# Exploring a minibinder interface on a Streptomyces SsgA protein

The target is an SsgA family regulator of sporulation and cell division from an unclassified Streptomyces.

Target sequence: MTTVRAQTQLELLDDGHPRPRPVPTTFTYRSDDPYAVRVTFGERVGTQVEWTFARELLIEGLRRSSGTGDVTVHRAEAPPGQEGPTSVRITLSSPQGRAILAMRPIDLEIFLEQTRAVVVYGSEHLHMRIPWERLTEELWWHPNPHR

Starting binder, 64 residues: MSIYKLLEKLLDFFFSGYSEDVFDEIFERVLEKYGYSEDSFESLDDLEEFINEFYRDAFRDYPR

Co-folded model of the target and the binder:
């Protein structure tokens, strides 16, 4: 099992404030949980917020809008006739509200390339670890007495 | 043991964090999207394939 971690800083957009707020963010990927990315917002234990969602959403979100549920990802371009950096925006929805976080595409690309070096896209099923022994353990100690 | 008993344990192991309503929605969608039926589960390979599809789709729409 191999773990990929990337520490970066996202910008929290749109909360009625005139300027974005920086949010320390850690992306974590594990080869034995090959479909998911764990994203941790904040620095302090007890106030951190953690989301787990599909790596595929991030991969797709670099090229086109991805996601139809509580997590969506897309590139945001500068308005027509205005220069500005492209960003990747991650929208998180929960009963408590909605948050939009922006990051540099290069930061996401670097993280995803590191995850691809561990688990090639489309090969996740080869890295899926199913604990067959644990799942069948209780069944083995109750064998069929008639055999 | 039956293949369906093992499927139940796999789903409990990987997806017990979902409410029953959310789980049922994901489960029905996966069955329809990938063409699974009650007859599709005859071997451990079938279970692995299903769990991979379920796992992939669950994290797209229902993050934890």
């Amino acid at each position: 099992m191999t773990t990929v971690r990337a520490q970066t800083q996202l910008e929290l957009l749109d909360d009625g404030h005139p300027r974005p707020r920086p949010v320390p963010t850690t992306f974590t990927y594990r080869s034995d949980d090959p479909y998911a990315v764990r994203v941790t917002f904040g620095e302090r234990v007890g106030t951190q917020v953690e989301w787990t969602f599909a790596r595929e959403l991030l991969i797709e979100g670099l090229r086109r809008s991805s996601g139809t549920g509580d997590v969506t990802v897309h590139r945001a371009e500068a308005p027509p006739g205005q220069e500005g950096p492209t960003s990747v925006r991650i929208t998180l929805s929960s009963p408590q509200g909605r948050a939009i976080l922006a990051m540099r595409p290069i930061d996401l690309e670097i993280f995803l390339e590191q995850t691809r070096a561990v688990v090639v896209y489309g090969s996740e099923h080869l890295h899926m670890r199913i604990p067959w022994e644990r799942l069948t353990e209780e069944l083995w100690w109750h064998p069929n007495p008639h055999r | 043991m039956s293949i369906y008993k093992l499927l139940e344990k796999l789903l409990d192991f990987f997806f017990s964090g979902y409410s029953e309503d959310v789980f049922d929605e994901i489960f029905e969608r996966v069955l329809e999207k990938y063409g699974y039926s009650e007859d599709s589960f005859e071997s451990l390979d079938d279970l692995e394939e299903f769990i991979n599809e379920f796992y992939r789709d669950a994290f797209r729409d229902y993050p934890r």

The site spans a helical stretch of the target around W132 and L135, loop residues such as Y35 and M128, and a strand around T52 to A54. The binder meets it with its first and third helices and its tail. All structures and binding outcomes here are computer predictions, not measurements. Each variant is built on, and compared with, the current lead, initially the starting binder.

## 1. Positions 52 and 61

What follows from N to K at position 52 and D to G at position 61? Binder N52 hydrogen-bonds to target Y35 and lies against H125 and M128, while binder D61 hydrogen-bonds to target T68.

Prediction: The variant is less likely to bind, by the model, and finds no reliable placement. Lysine may fit asparagine's niche poorly, and glycine may loosen the helix end.

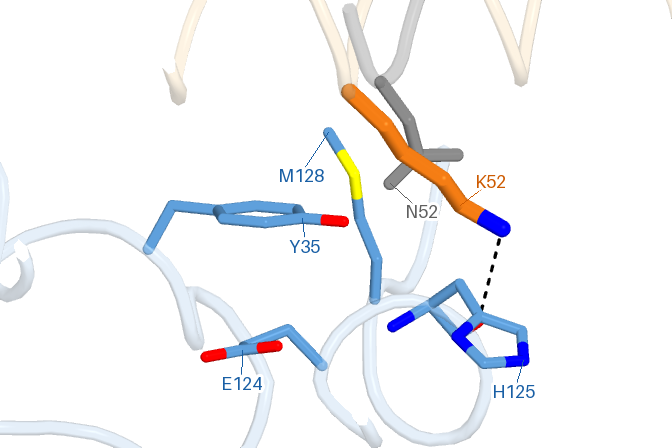
N to K at position 52 near target Y35, H125 and M128, with old side chains gray, new ones orange and target residues blue. In every panel, a dashed line is a polar contact in that particular model; a bond that most other predictions lack is treated as absent in the text.

## 2. Positions 6 and 57

What about L to F at position 6 and D to V at position 57? Binder L6 rests on target W132 and T136; D57 has no lasting partner.

Prediction: Modelled binding becomes far more likely, making this the current lead. F6 reaches target L139 and W141, while V57 makes no regular contact. The larger ring probably covers this hydrophobic patch better, though valine could help indirectly.

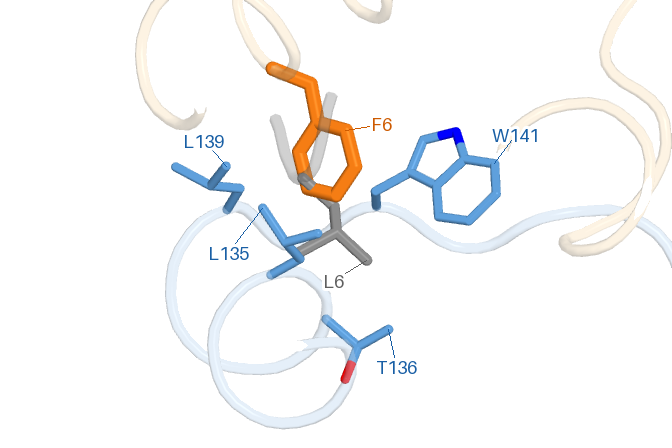
L to F at position 6 near target L139 and W141, with the old binder overlaid on the new pose.

## 3. Positions 48 and 52

How do E to I at position 48 and N to F at position 52 fare? Binder E48 touches target W132, and N52 hydrogen-bonds to target Y35.

Prediction: The model rates binding far less likely and gives no dependable pose. Phenylalanine cannot keep that hydrogen bond and may crowd its neighbours, but isoleucine could share the blame.

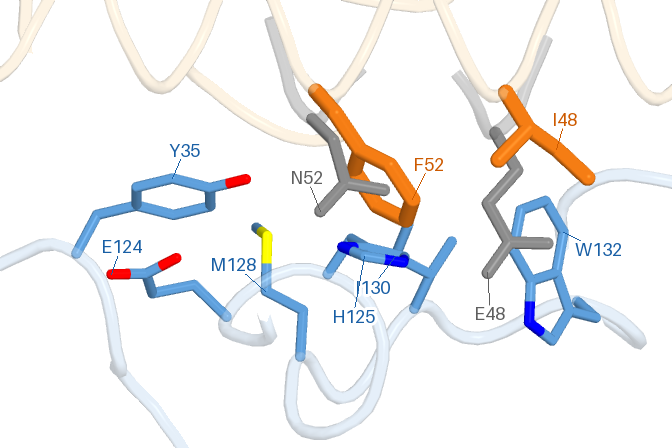
N to F at position 52 and E to I at position 48 near target Y35, M128 and W132.

## 4. Positions 6, 60 and 63

What comes of F to Y at position 6, R to L at position 60 and P to T at position 63? Binder F6 touches target L139 and W141, R60 forms salt bridges with target E56 and E60, and P63 sits on target F53, D70 and V71.

Prediction: The computed chance of binding falls steeply, and placement becomes uncertain. An added hydroxyl on a greasy patch, lost polar bonds or a floppier tail could each be responsible.

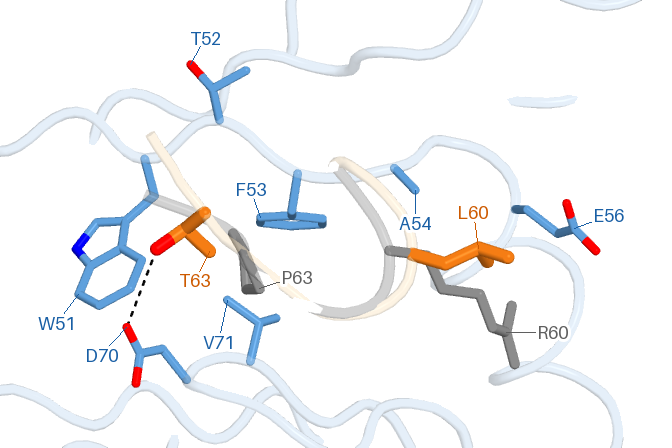
P to T at position 63 and R to L at position 60 near target F53, E56 and V71.

## 5. Positions 63 and 64

What happens with P to H at position 63 and R to N at position 64? Binder P63 lies on target F53, D70 and V71, and R64 bonds to target T52 backbone to backbone.

Prediction: This variant is much less likely to bind, by the model, with no trustworthy pose. Proline's rigidity may be what aligns the tail with the target strand, although its role is not isolated.

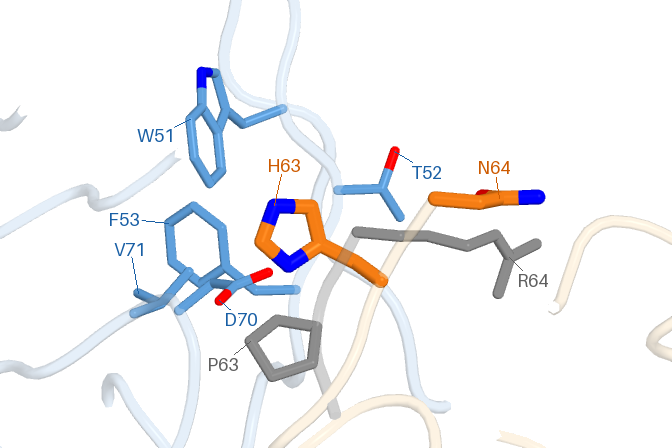
P to H at position 63 and R to N at position 64 near target T52, F53 and V71.

## 6. Positions 55 and 56

What is the effect of Y to F at position 55 and R to Y at position 56? Binder Y55 contacts target Y35 and M128; R56 leans on Y35 and forms a salt bridge with target E56.

Prediction: Binding is predicted to be less likely. F55 keeps the same partners, and Y56 still touches Y35 but offers E56 only a neutral hydrogen bond. The missing charge is a plausible cause.

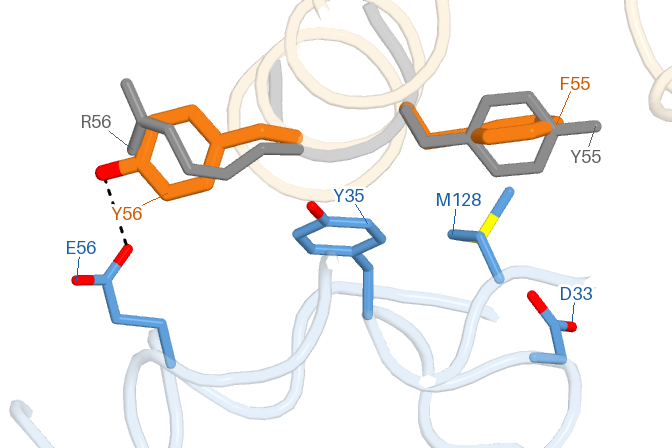
R to Y at position 56 and Y to F at position 55 near target Y35, E56 and M128.

## 7. Positions 59 and 60

Where do F to I at position 59 and R to Y at position 60 take the design? Binder F59 covers target Y35, A36 and T52 to A54, with a backbone bond to A54. R60 pairs with target E56 and E60.

Prediction: The modelled likelihood of binding is about unchanged, so the current lead stays. I59 preserves those contacts. Y60 hydrogen-bonds to target E60 and the G67 backbone, perhaps compensating for the lost salt bridges.

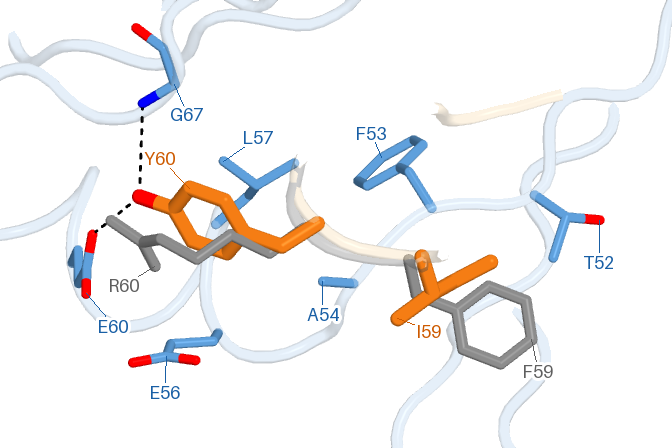
F to I at position 59 and R to Y at position 60 near target A54, E60 and G67.

## 8. Positions 10, 21 and 48

What do L to V at position 10, D to E at position 21 and E to T at position 48 bring? Binder L10 touches target L135, D21 has no consistent contact, and E48 meets target W132.

Prediction: The variant is more likely to bind, by the model, and becomes the current lead. V10 keeps L135, and E21 stays unengaged. T48 hydrogen-bonds to W132 and rests on target I130, while binder F6 gains W132. Smaller side chains may let the helices seat more snugly, but no substitution can be credited alone.

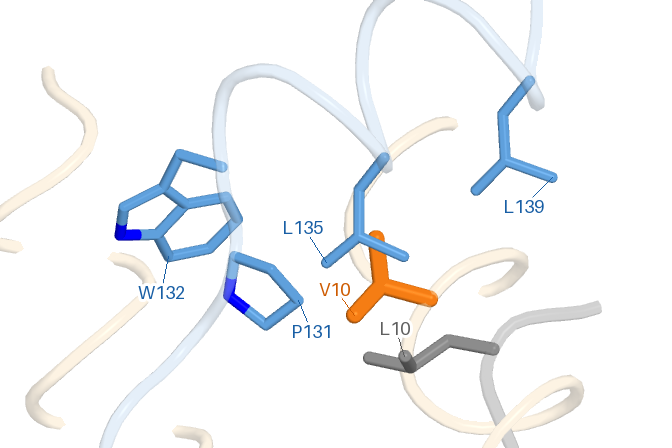
L to V at position 10 near target W132, L135 and L139.

## 9. Positions 3 and 44

How does the model treat I to G at position 3 and L to F at position 44? Binder I3 and L44 both contact target W141, and L44 also meets W132.

Prediction: The predicted odds of binding drop. F44 adds target T136 and P143, whereas G3 only grazes W141. Glycine may destabilize the first helix, or the ring may be too bulky.

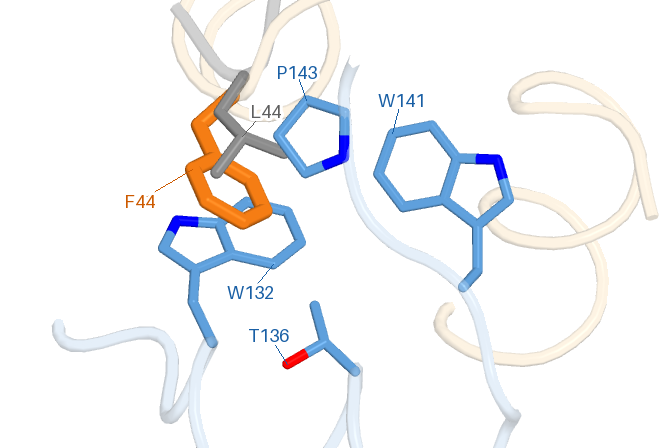
L to F at position 44 near target W132, T136, W141 and P143.

## 10. Positions 51 and 64

What results from I to L at position 51 and R to I at position 64? Binder I51 nestles against target I130 and W132, and R64 shares a backbone bond with target T52.

Prediction: Binding becomes far less likely in the model. Both positions keep their partners, and binder M1 loses a backbone hydrogen bond to target W141. The contacts do not explain so large a decline.

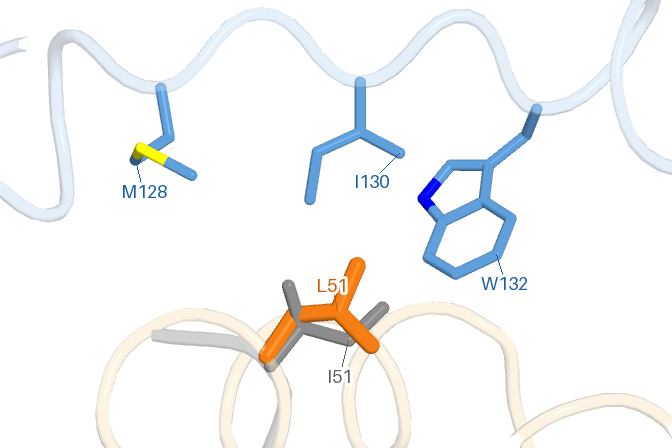
I to L at position 51 near target M128, I130 and W132.

## 11. Positions 3, 44 and 47

What about I to K at position 3, L to V at position 44 and L to M at position 47? Binder I3 and L44 touch target W141; L44 and L47 touch target W132.

Prediction: The model finds binding about as likely as before, and the current lead is kept. V44 and M47 remain on W132, while W141 loses position 44 and is only brushed by K3. These W141 contacts appear dispensable.

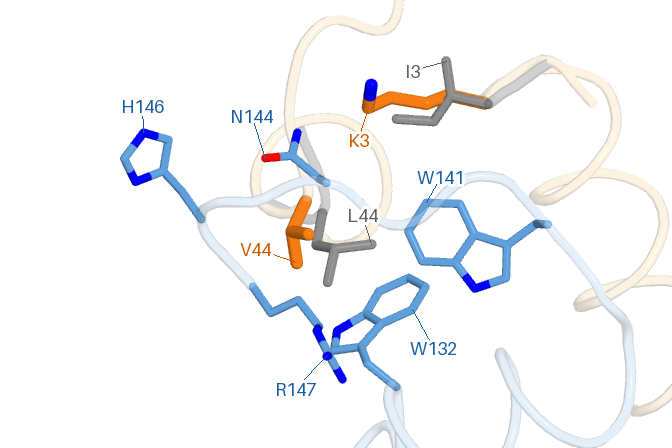
L to V at position 44 and I to K at position 3 near target W132 and W141.

## 12. Positions 6 and 52

What follows F to L at position 6 and N to F at position 52? Binder F6 now spans target W132, L135, T136, L139 and W141, and N52 still bonds to target Y35.

Prediction: Predicted binding is much less likely, with no convincing placement. The starting binder docks with leucine at position 6, whereas every variant replacing N52 loses its pose, so suspicion falls mainly on position 52.

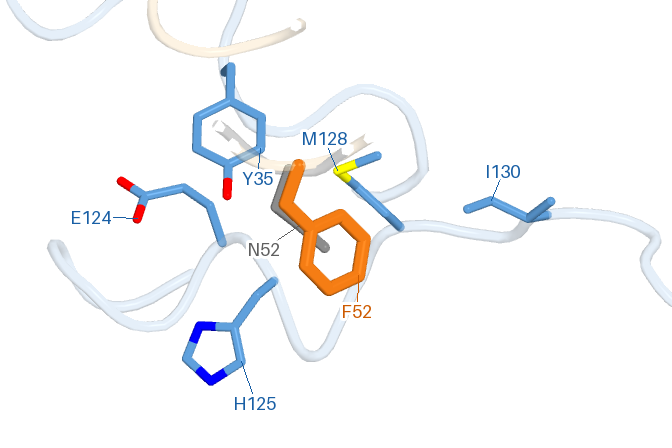
N to F at position 52 near target Y35, H125 and M128.

## 13. Positions 44 and 56

How do L to I at position 44 and R to W at position 56 play out? Binder L44 contacts target W132 and W141; R56 touches target Y35 and pairs with E56.

Prediction: By the model, this variant is less likely to bind. I44 keeps only W132, and W56 lies against Y35 and E56 without a salt bridge. As in variant 6, losing that charge pair may be the cost.

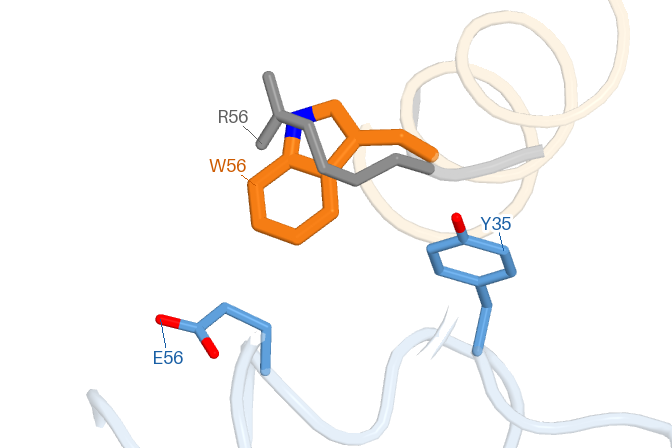
R to W at position 56 beside target Y35 and E56.

## 14. Positions 6, 59 and 64

What happens with F to H at position 6, F to P at position 59 and R to K at position 64? Binder F6 covers the target patch from W132 to W141, F59 lies along target T52 to A54, and R64 bonds to the T52 backbone.

Prediction: The computed likelihood of binding declines. H6 retains only L139, and P59 loses T52, though the backbone bonds at positions 59 and 64 survive. Reduced hydrophobic coverage is a reasonable explanation.

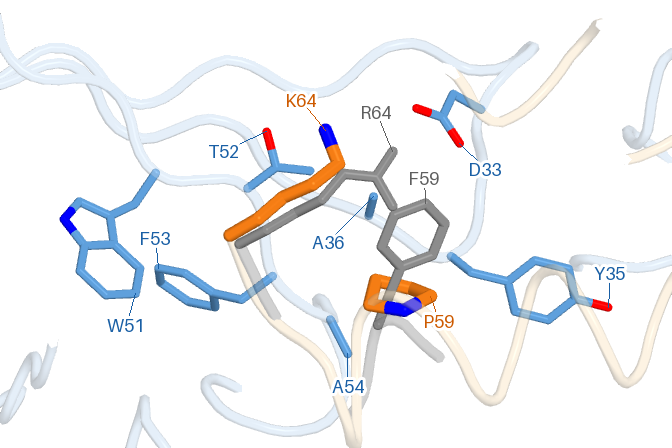
F to P at position 59 and R to K at position 64 near target Y35, T52 and A54.

## 15. Positions 3 and 9

What comes of I to L at position 3 and K to R at position 9? Binder I3 rests on target W141, and K9 just skims target L139.

Prediction: The model judges binding more likely, and this becomes the current lead. R9 hydrogen-bonds to the backbone of target L139, H142 and P143 and lies against P145. Binder L3, M1 and F6 now meet target W140 instead of W141. Arginine's branched tip may organize this end of the target, though leucine could contribute.

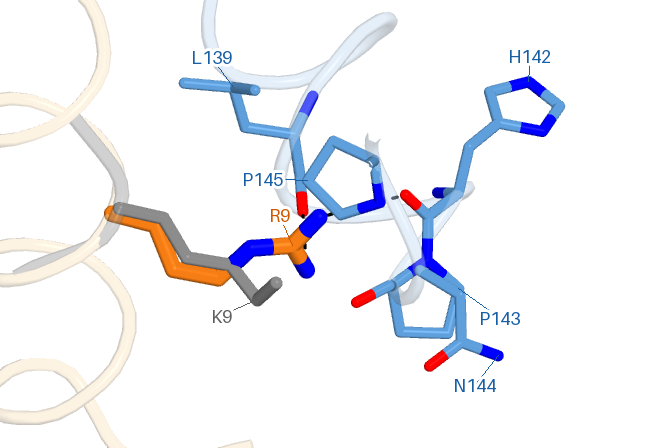
K to R at position 9 near target L139, H142, P143 and P145.

## 16. Positions 48 and 51

What is the effect of T to M at position 48 and I to K at position 51? Binder T48 and I51 both touch target I130, and I51 also meets W132.

Prediction: Binding is far less likely, by the model, and no credible pose emerges. Lysine probably brings charge into a hydrophobic contact, and methionine may crowd it.

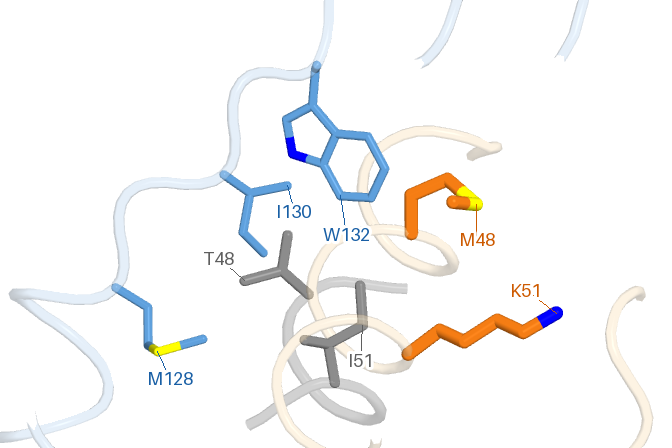
I to K at position 51 and T to M at position 48 near target I130 and W132, with the variant overlaid on the earlier pose.

## What the target wants

The best design is variant 15, which also carries the substitutions of variants 2 and 8. It has a confidently modelled interface and is predicted to be far more likely to bind than the start.

Final sequence: MSLYKFLERVLDFFFSGYSEEVFDEIFERVLEKYGYSEDSFESLDDLTEFINEFYRVAFRDYPR

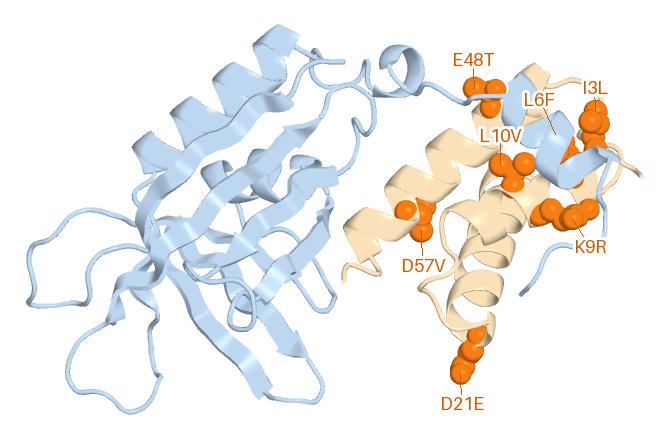
The final complex, with the target pale blue, the binder pale orange and side chains that differ from the start as orange spheres.

Substitutions always come in groups here, so preferences at single positions are inferences. On the binder's first helix, the predictions favor phenylalanine at position 6 over the target's W132 to W140 patch, hydrophobic support at position 10, and arginine at position 9 reaching the target backbone.

On the third helix, they favor compact threonine at 48 and isoleucine at 51 against target I130, asparagine at 52 bonding to target Y35, and arginine at 56 facing target E56. Positions 44, 47 and 59 accept some other hydrophobic side chains, and position 60 suits arginine or tyrosine, both able to bond to target E60.

The predictions argue against replacing binder N52, putting charge at 51, swapping R56 for an aromatic residue, making position 6 more polar, or disturbing the P63 and R64 tail along the target strand.